Student: The target is a bacterial glycoside hydrolase family 57 N-terminal domain-containing protein, possibly just one domain of it.

Target sequence: MGFIKIKLKKRKDIVKFNFLYSLHQHLGWPRSDKYNPEQIYIYTTDDLFDINKKVLFRIKNWVSFDII

Starting nanobody: QVQLVESGGGLVQAGGSLRLSCAASGSTSSDNAMGWYRQAPGKERELVAAILSDGFTVYADSVKGRFTISRDNAKNTVYLQMNSLKPEDTAVYYCNFIDLYRRGGYFLADYYWGKGTPVTVSS

In silico complex, binder last:
């Protein structure tokens, strides 16, 4: 169990990100940071890290964010 | 808690058109998505198209330009207009409703599926 951390460029994109990520069931559990809700921790298992990275790069076509 | 009623499938010749409909009842949040997935025998289920409650749409590359997804939020009904159908589009089409919400900071999704409607495109 580990995580991928991303930072959305726009807080208004939170719902759109959740939608796009949810189209791929069973990838992980995104959680927003308490004090900085545009910072999202995607908790997942080690065997799903590579597929999560591929999905995140696809999502970049619609939502601007940095992988940290 | 969400029931989905699908209609519009059937048999059509290549080049033809079909329109799928799916009505959701018992919906909960204002942030939700509806869409269509398909599964051919021996293959994995794949996304065809999805539409977010604000109107934002996503399409599979294989259907872009041929299929159009739309929704009527007042009726909680999603439509898939399928034009220029090909034998490769033959599959069972499943309506999908995704209730999007947050709890304890987590981004959560509850998924609801229709029974599926068969679409056969003959050459």
């Amino acid at each position: 169990m580990g995580f991928i951390k991303i930072k959305l460029k726009k807080r208004k994109d939170i719902v759109k990100f959740n939608f796009l990520y949810s189209l791929h069931q069973h990838l992980g559990w995104p959680r927003s940071d308490k004090y900085n809700p545009e910072q999202i921790y995607i908790y997942t298992t080690d065997d799903l890290f590579d597929i999560n990275k591929k999905v995140l790069f696809r999502i970049k076509n619609w939502v601007s964010f940095d992988i940290i | 808690q969400v029931q989905l009623v699908e209609s519009g499938g059937g048999l059509v010749q290549a080049g033809g058109s079909l329109r799928l409909s799916c009505a959701a009842s018992g919906s909960t949040s204002s942030d939700n998505a509806m869409g269509w997935y398909r599964q051919a025998p021996g293959k994995e289920r794949e996304l065809v198209a999805a539409i977010l409650s604000d109107g934002f749409t996503v399409y599979a590359d294989s259907v872009k330009g041929r299929f159009t997804i739309s929704r009527d939020n007042a009726k909680n009904t999603v439509y898939l207009q399928m034009n220029s159908l090909k034998p490769e589009d033959t599959a069972v089409y499943y309506c999908n409703f995704i209730d999007l919400y947050r709890r304890g900071g987590y981004f959560l999704a509850d998924y609801y599926w229709g029974k599926g409607t068969p679409v056969t495109v003959s050459s």

Tutor: All structures and effects on binding here are a model's predictions, and none has been measured.

Student: The first step is Y to L at position 106 of the binder, numbering sequentially along each chain. This CDR3 tyrosine lies against the target's W29 and R31. What happens?

Tutor: The substitution is predicted to be harmless, but brings no gain, so the starting design remains the parent. Leucine touches the same two residues, suggesting that a sizeable nonpolar side chain can stand in for the ring.

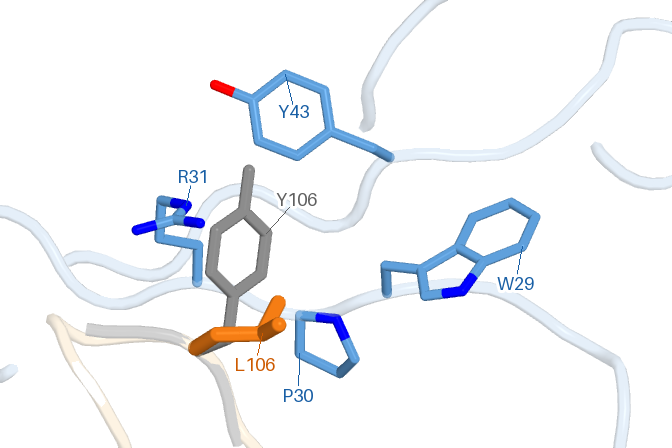
Y to L at position 106 near target W29, P30, R31 and Y43, with the old side chain gray, the new one orange and the target blue. Each close-up shows one of several predicted models, with close polar atoms joined by dashes; the discussion ignores those that don't recur across predictions.

Student: What about Y to W at position 106, together with L to F at position 108? That leucine only grazes the target's N18.

Tutor: The pair scores above the parent and replaces it. W106 keeps target W29 and R31 and also reaches Y43, while the backbone of F108 hydrogen-bonds to N18. The broader ring plausibly covers more surface, though either substitution could be contributing.

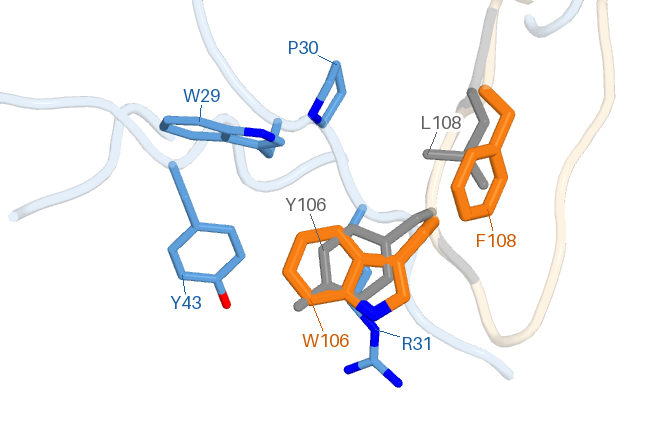
Y to W at position 106 and L to F at position 108, with target W29, P30, R31 and Y43.

Student: Next come D to V at position 31 in CDR1 and I to W at position 51 in CDR2. The aspartate rests on target V15, and the isoleucine just brushes F19.

Tutor: Computed binding goes down sharply. V31 hardly reaches V15, W51 finds no stable contact, and the binder shifts, pulling its L52 and F56 off target F19. The bulky tryptophan may disturb CDR2, but the two effects cannot be separated.

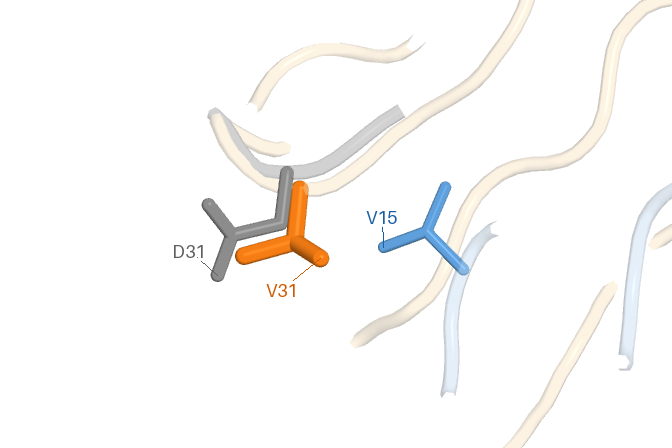
D to V at position 31 near target V15, with the old binder overlaid on the new pose.

Student: And F to G at position 56? This CDR2 ring sits against target K16, F19, L20 and W62.

Tutor: That design is expected to be a much weaker binder. Glycine makes no lasting contact, the pose moves, and the binder's Y111 leaves target S22 and Q25. The ring probably anchors CDR2 on this largely hydrophobic patch.

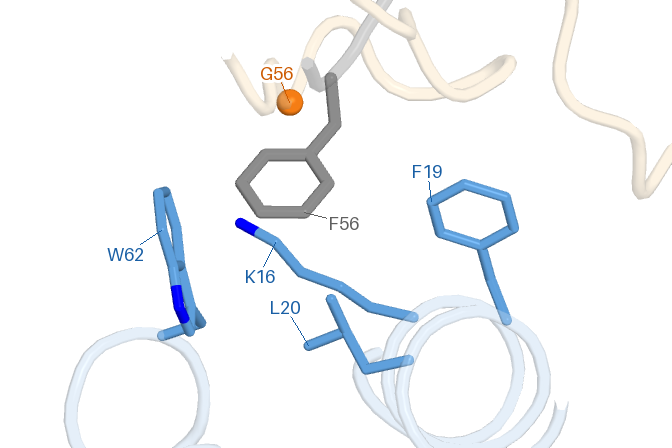
F to G at position 56, with target K16, F19, L20 and W62.

Student: Suppose we combine L to M at position 52 with W to Q at position 106. The leucine touches target K16 and F19, and the tryptophan W29, R31 and Y43.

Tutor: They come out far behind in the prediction. The binder cannot be placed with confidence, so there are no reliable new contacts to read. Losing the large ring is a plausible cause, but methionine may share the blame.

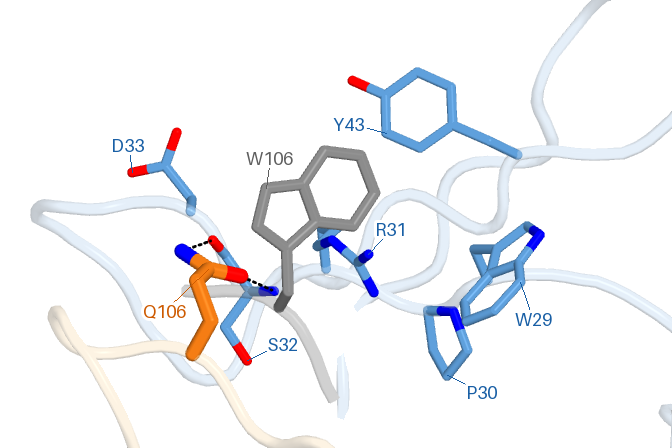
W to Q at position 106, with target W29, P30, R31, S32 and Y43.

Student: How does F to L at position 107 fare? It contacts target I14, N18, P30, R31, S32 and I40, and its backbone hydrogen-bonds to that of P30.

Tutor: It is predicted to be helpful, and this design becomes the parent. Leucine keeps the backbone bond and still meets I14, N18, P30 and I40. It may fit more comfortably between the target's helix and strand, though the contacts alone don't explain the gain.

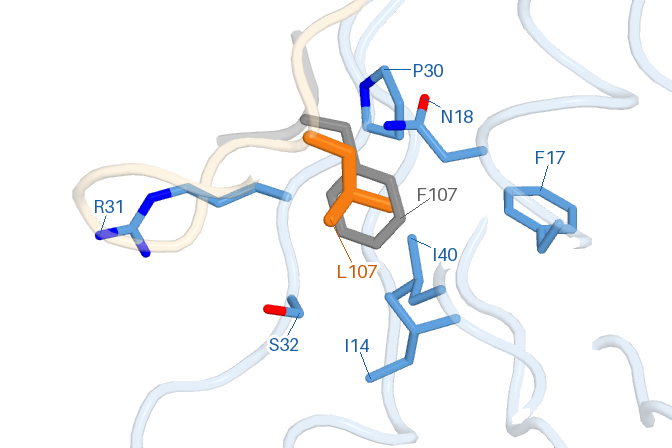
F to L at position 107, among target I14, F17, N18, P30, R31, S32 and I40.

Student: What of D to N at position 31 alone, where the binder meets target V15?

Tutor: It scores level with the parent, which stays. Asparagine rests on V15 just as aspartate does, so the negative charge seems unimportant.

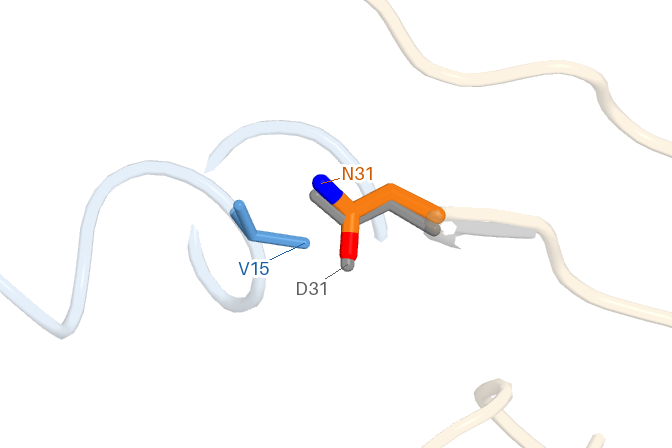
D to N at position 31, beside target V15.

Student: Now R to I at position 102, in CDR3. The arginine hydrogen-bonds to target S32.

Tutor: This is expected to be a stronger binder, and it takes over as the parent. Isoleucine gives up that bond and settles against target I14. The binder's I98 also gains target F19, while its L107 trades I40 for R31 and S32. Covering a hydrophobic residue is probably worth more here than a hydrogen bond that water could supply.

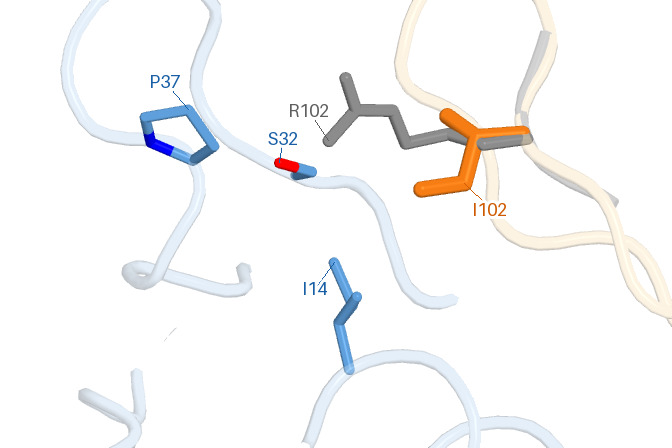
R to I at position 102, with target I14, S32 and P37.

Student: What does W to D at position 106 do? The ring lies on target W29, Y43 and the positively charged R31.

Tutor: The design scores far below the parent. Aspartate forms a salt bridge with R31 and a hydrogen bond to W29, but it no longer reaches Y43, and the binder's I98 loses target F19. The new polar bonds apparently cannot repay the lost ring surface and the cost of stripping water from a charge.

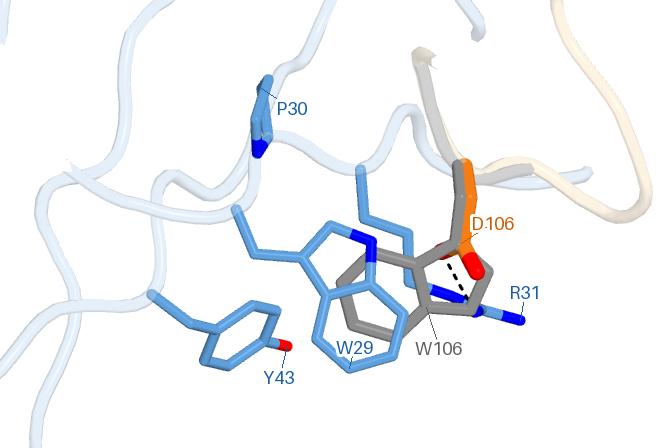
W to D at position 106, with target W29, P30, R31 and Y43.

Student: Take L to F at position 100. This CDR3 leucine nestles against target N18 and F19.

Tutor: Computed binding drops steeply. Phenylalanine holds no consistent contact, and the binder's L47 and I98 lose target L23 and F19, respectively. The ring is probably too bulky for the space, unseating the binder.

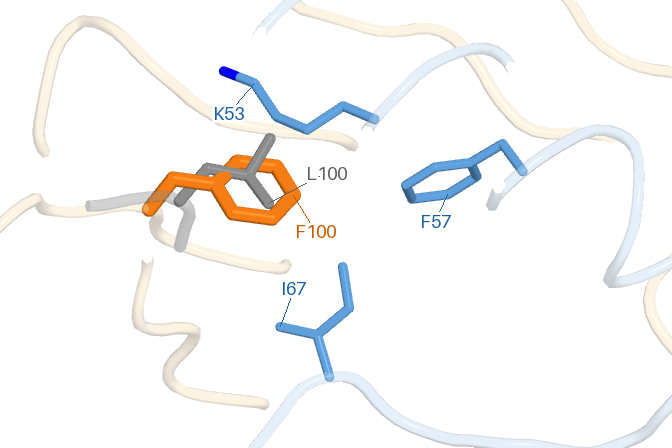
L to F at position 100, with the old binder overlaid on the new pose and target K53, F57 and I67 drawn.

Student: How about W to E at position 106, again replacing the ring on target W29, R31 and Y43?

Tutor: It is predicted to be very harmful. Glutamate only skims W29, P30 and R31, without a salt bridge. Extra reach doesn't rescue an acid, which fits a preference for nonpolar bulk.

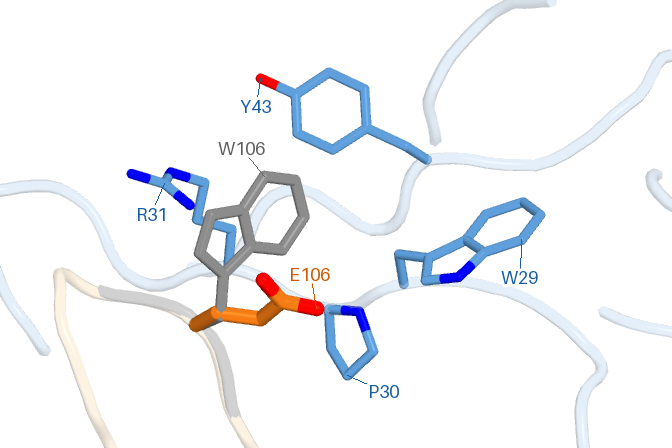
W to E at position 106, with target W29, P30, R31 and Y43.

Student: Then L to V at position 107? In this parent, leucine touches target I14, N18, P30, R31 and S32.

Tutor: Valine comes out a long way behind in the prediction. It retains N18, P30 and the backbone bond, but loses the other three. It is probably too short to fill the site.

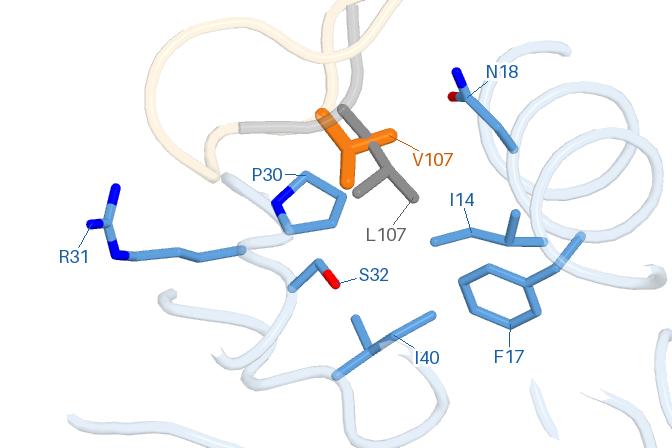
L to V at position 107, among target I14, F17, N18, P30, R31, S32 and I40.

Student: And L to S at position 107, replacing that same leucine between target I14 and P30?

Tutor: The expected result is a far weaker binder. Serine hydrogen-bonds to target N18 and keeps the backbone bond to P30, yet misses I14. As with valine, the backbone bond seems insufficient without enough hydrophobic side chain.

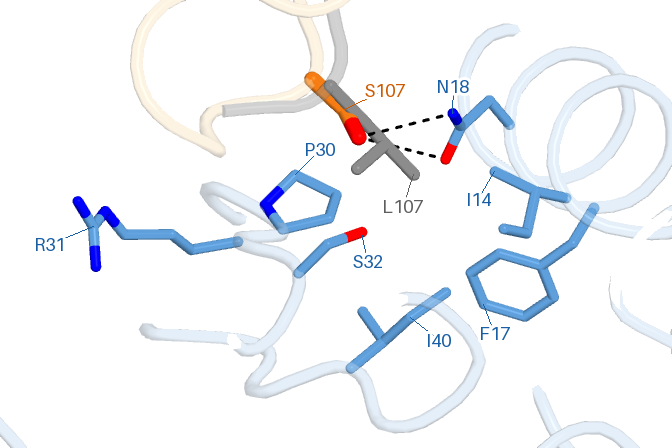
L to S at position 107, among target I14, F17, N18, P30, R31, S32 and I40.

Student: Consider Y to F at position 111. This CDR3 tyrosine leans on target S22 and hydrogen-bonds to its side chain and backbone.

Tutor: Computed binding is essentially unchanged, and the parent is kept. Phenylalanine loses both bonds but still lies against S22, so the hydroxyl appears to add little.

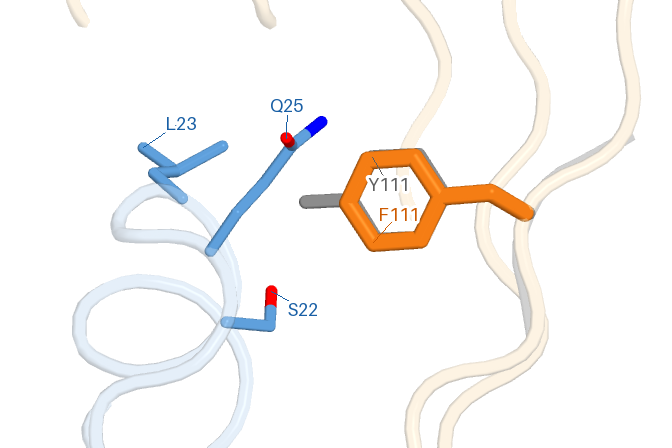
Y to F at position 111, with target S22, L23 and Q25.

Student: What about F to I at position 108, whose backbone hydrogen-bonds to target N18?

Tutor: The two tie in the prediction, so phenylalanine stays. Isoleucine makes the same bond, which needs no particular side chain. That hints that W106 drove the earlier paired gain, without proving it.

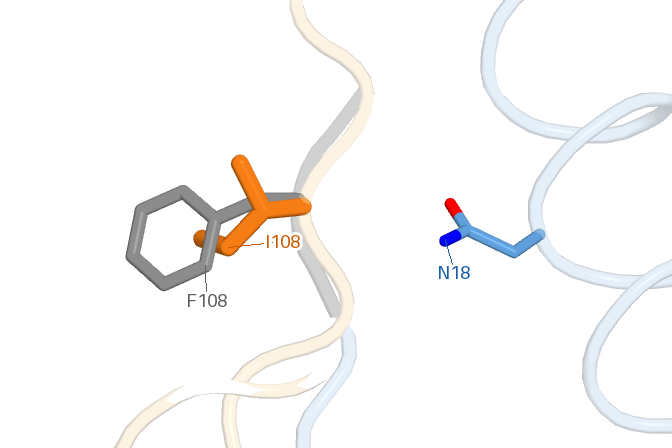
F to I at position 108, beside target N18.

Student: Now L to A at position 100, where leucine meets target N18 and F19.

Tutor: It scores well below the parent, a large loss. Alanine still touches both, but the binder's F56 and V58 come away from target F19. With phenylalanine also faring badly, this site seems to need a leucine-sized side chain to seat the surrounding residues.

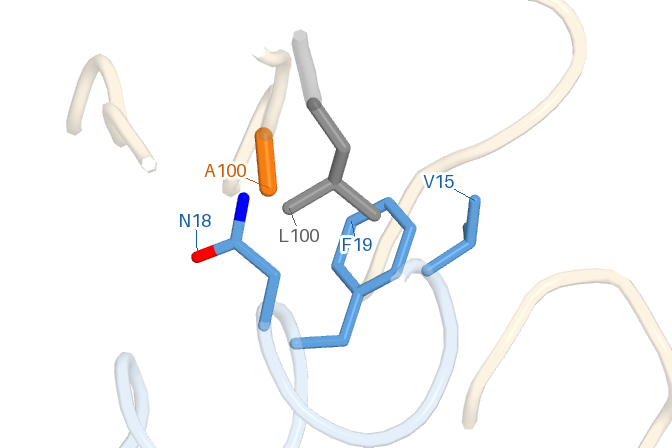
L to A at position 100, with target V15, N18 and F19.

Student: And W to T at position 106, in place of the ring against target W29, R31 and Y43?

Tutor: Computed binding goes down by a wide margin. Threonine hydrogen-bonds to R31 but no longer packs against any of the three. Again, a polar bond seems a poor exchange for broad nonpolar contact.

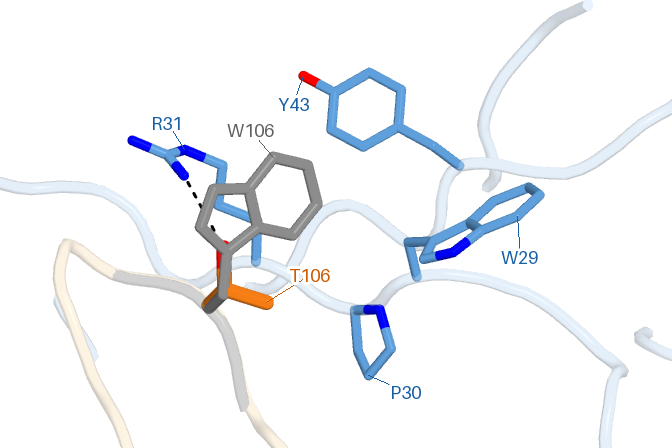
W to T at position 106, with target W29, P30, R31 and Y43.

Student: Which design is best overall?

Tutor: The one carrying R to I at position 102, Y to W at position 106, F to L at position 107 and L to F at position 108. It is predicted to bind far more strongly than the starting nanobody, with a confidently modelled interface.

Final sequence: QVQLVESGGGLVQAGGSLRLSCAASGSTSSDNAMGWYRQAPGKERELVAAILSDGFTVYADSVKGRFTISRDNAKNTVYLQMNSLKPEDTAVYYCNFIDLYIRGGWLFADYYWGKGTPVTVSS

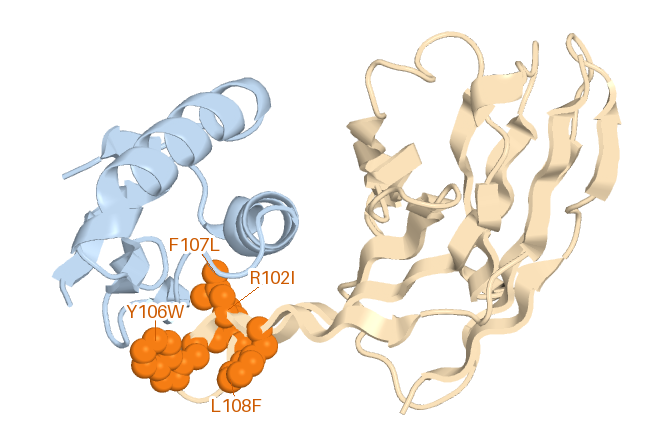
The final complex, with the target pale blue, the binder pale orange and the side chains that differ from the start as orange spheres.

Student: So what does this target want from a binder?

Tutor: The predictions favor well-fitted hydrophobic side chains on two neighboring patches. One centers on the target's helical F19, surrounded by binder residues including L52, F56, V58, I98 and L100. Keep the ring at 56 and leucine at 100.

The other runs from target I14 to the strand at W29 through S32, where the binder's CDR3 backbone makes hydrogen bonds. There the predictions favor isoleucine at binder position 102, leucine at 107, and a large nonpolar residue at 106, with tryptophan in the best design. Binder positions 31, 108 and 111 tolerate conservative substitutions.

Avoid stripping the side chain from 56, going much larger or smaller at 100, shrinking 107 below leucine, or putting acidic or small polar residues at 106, even when they offer a new hydrogen bond or salt bridge.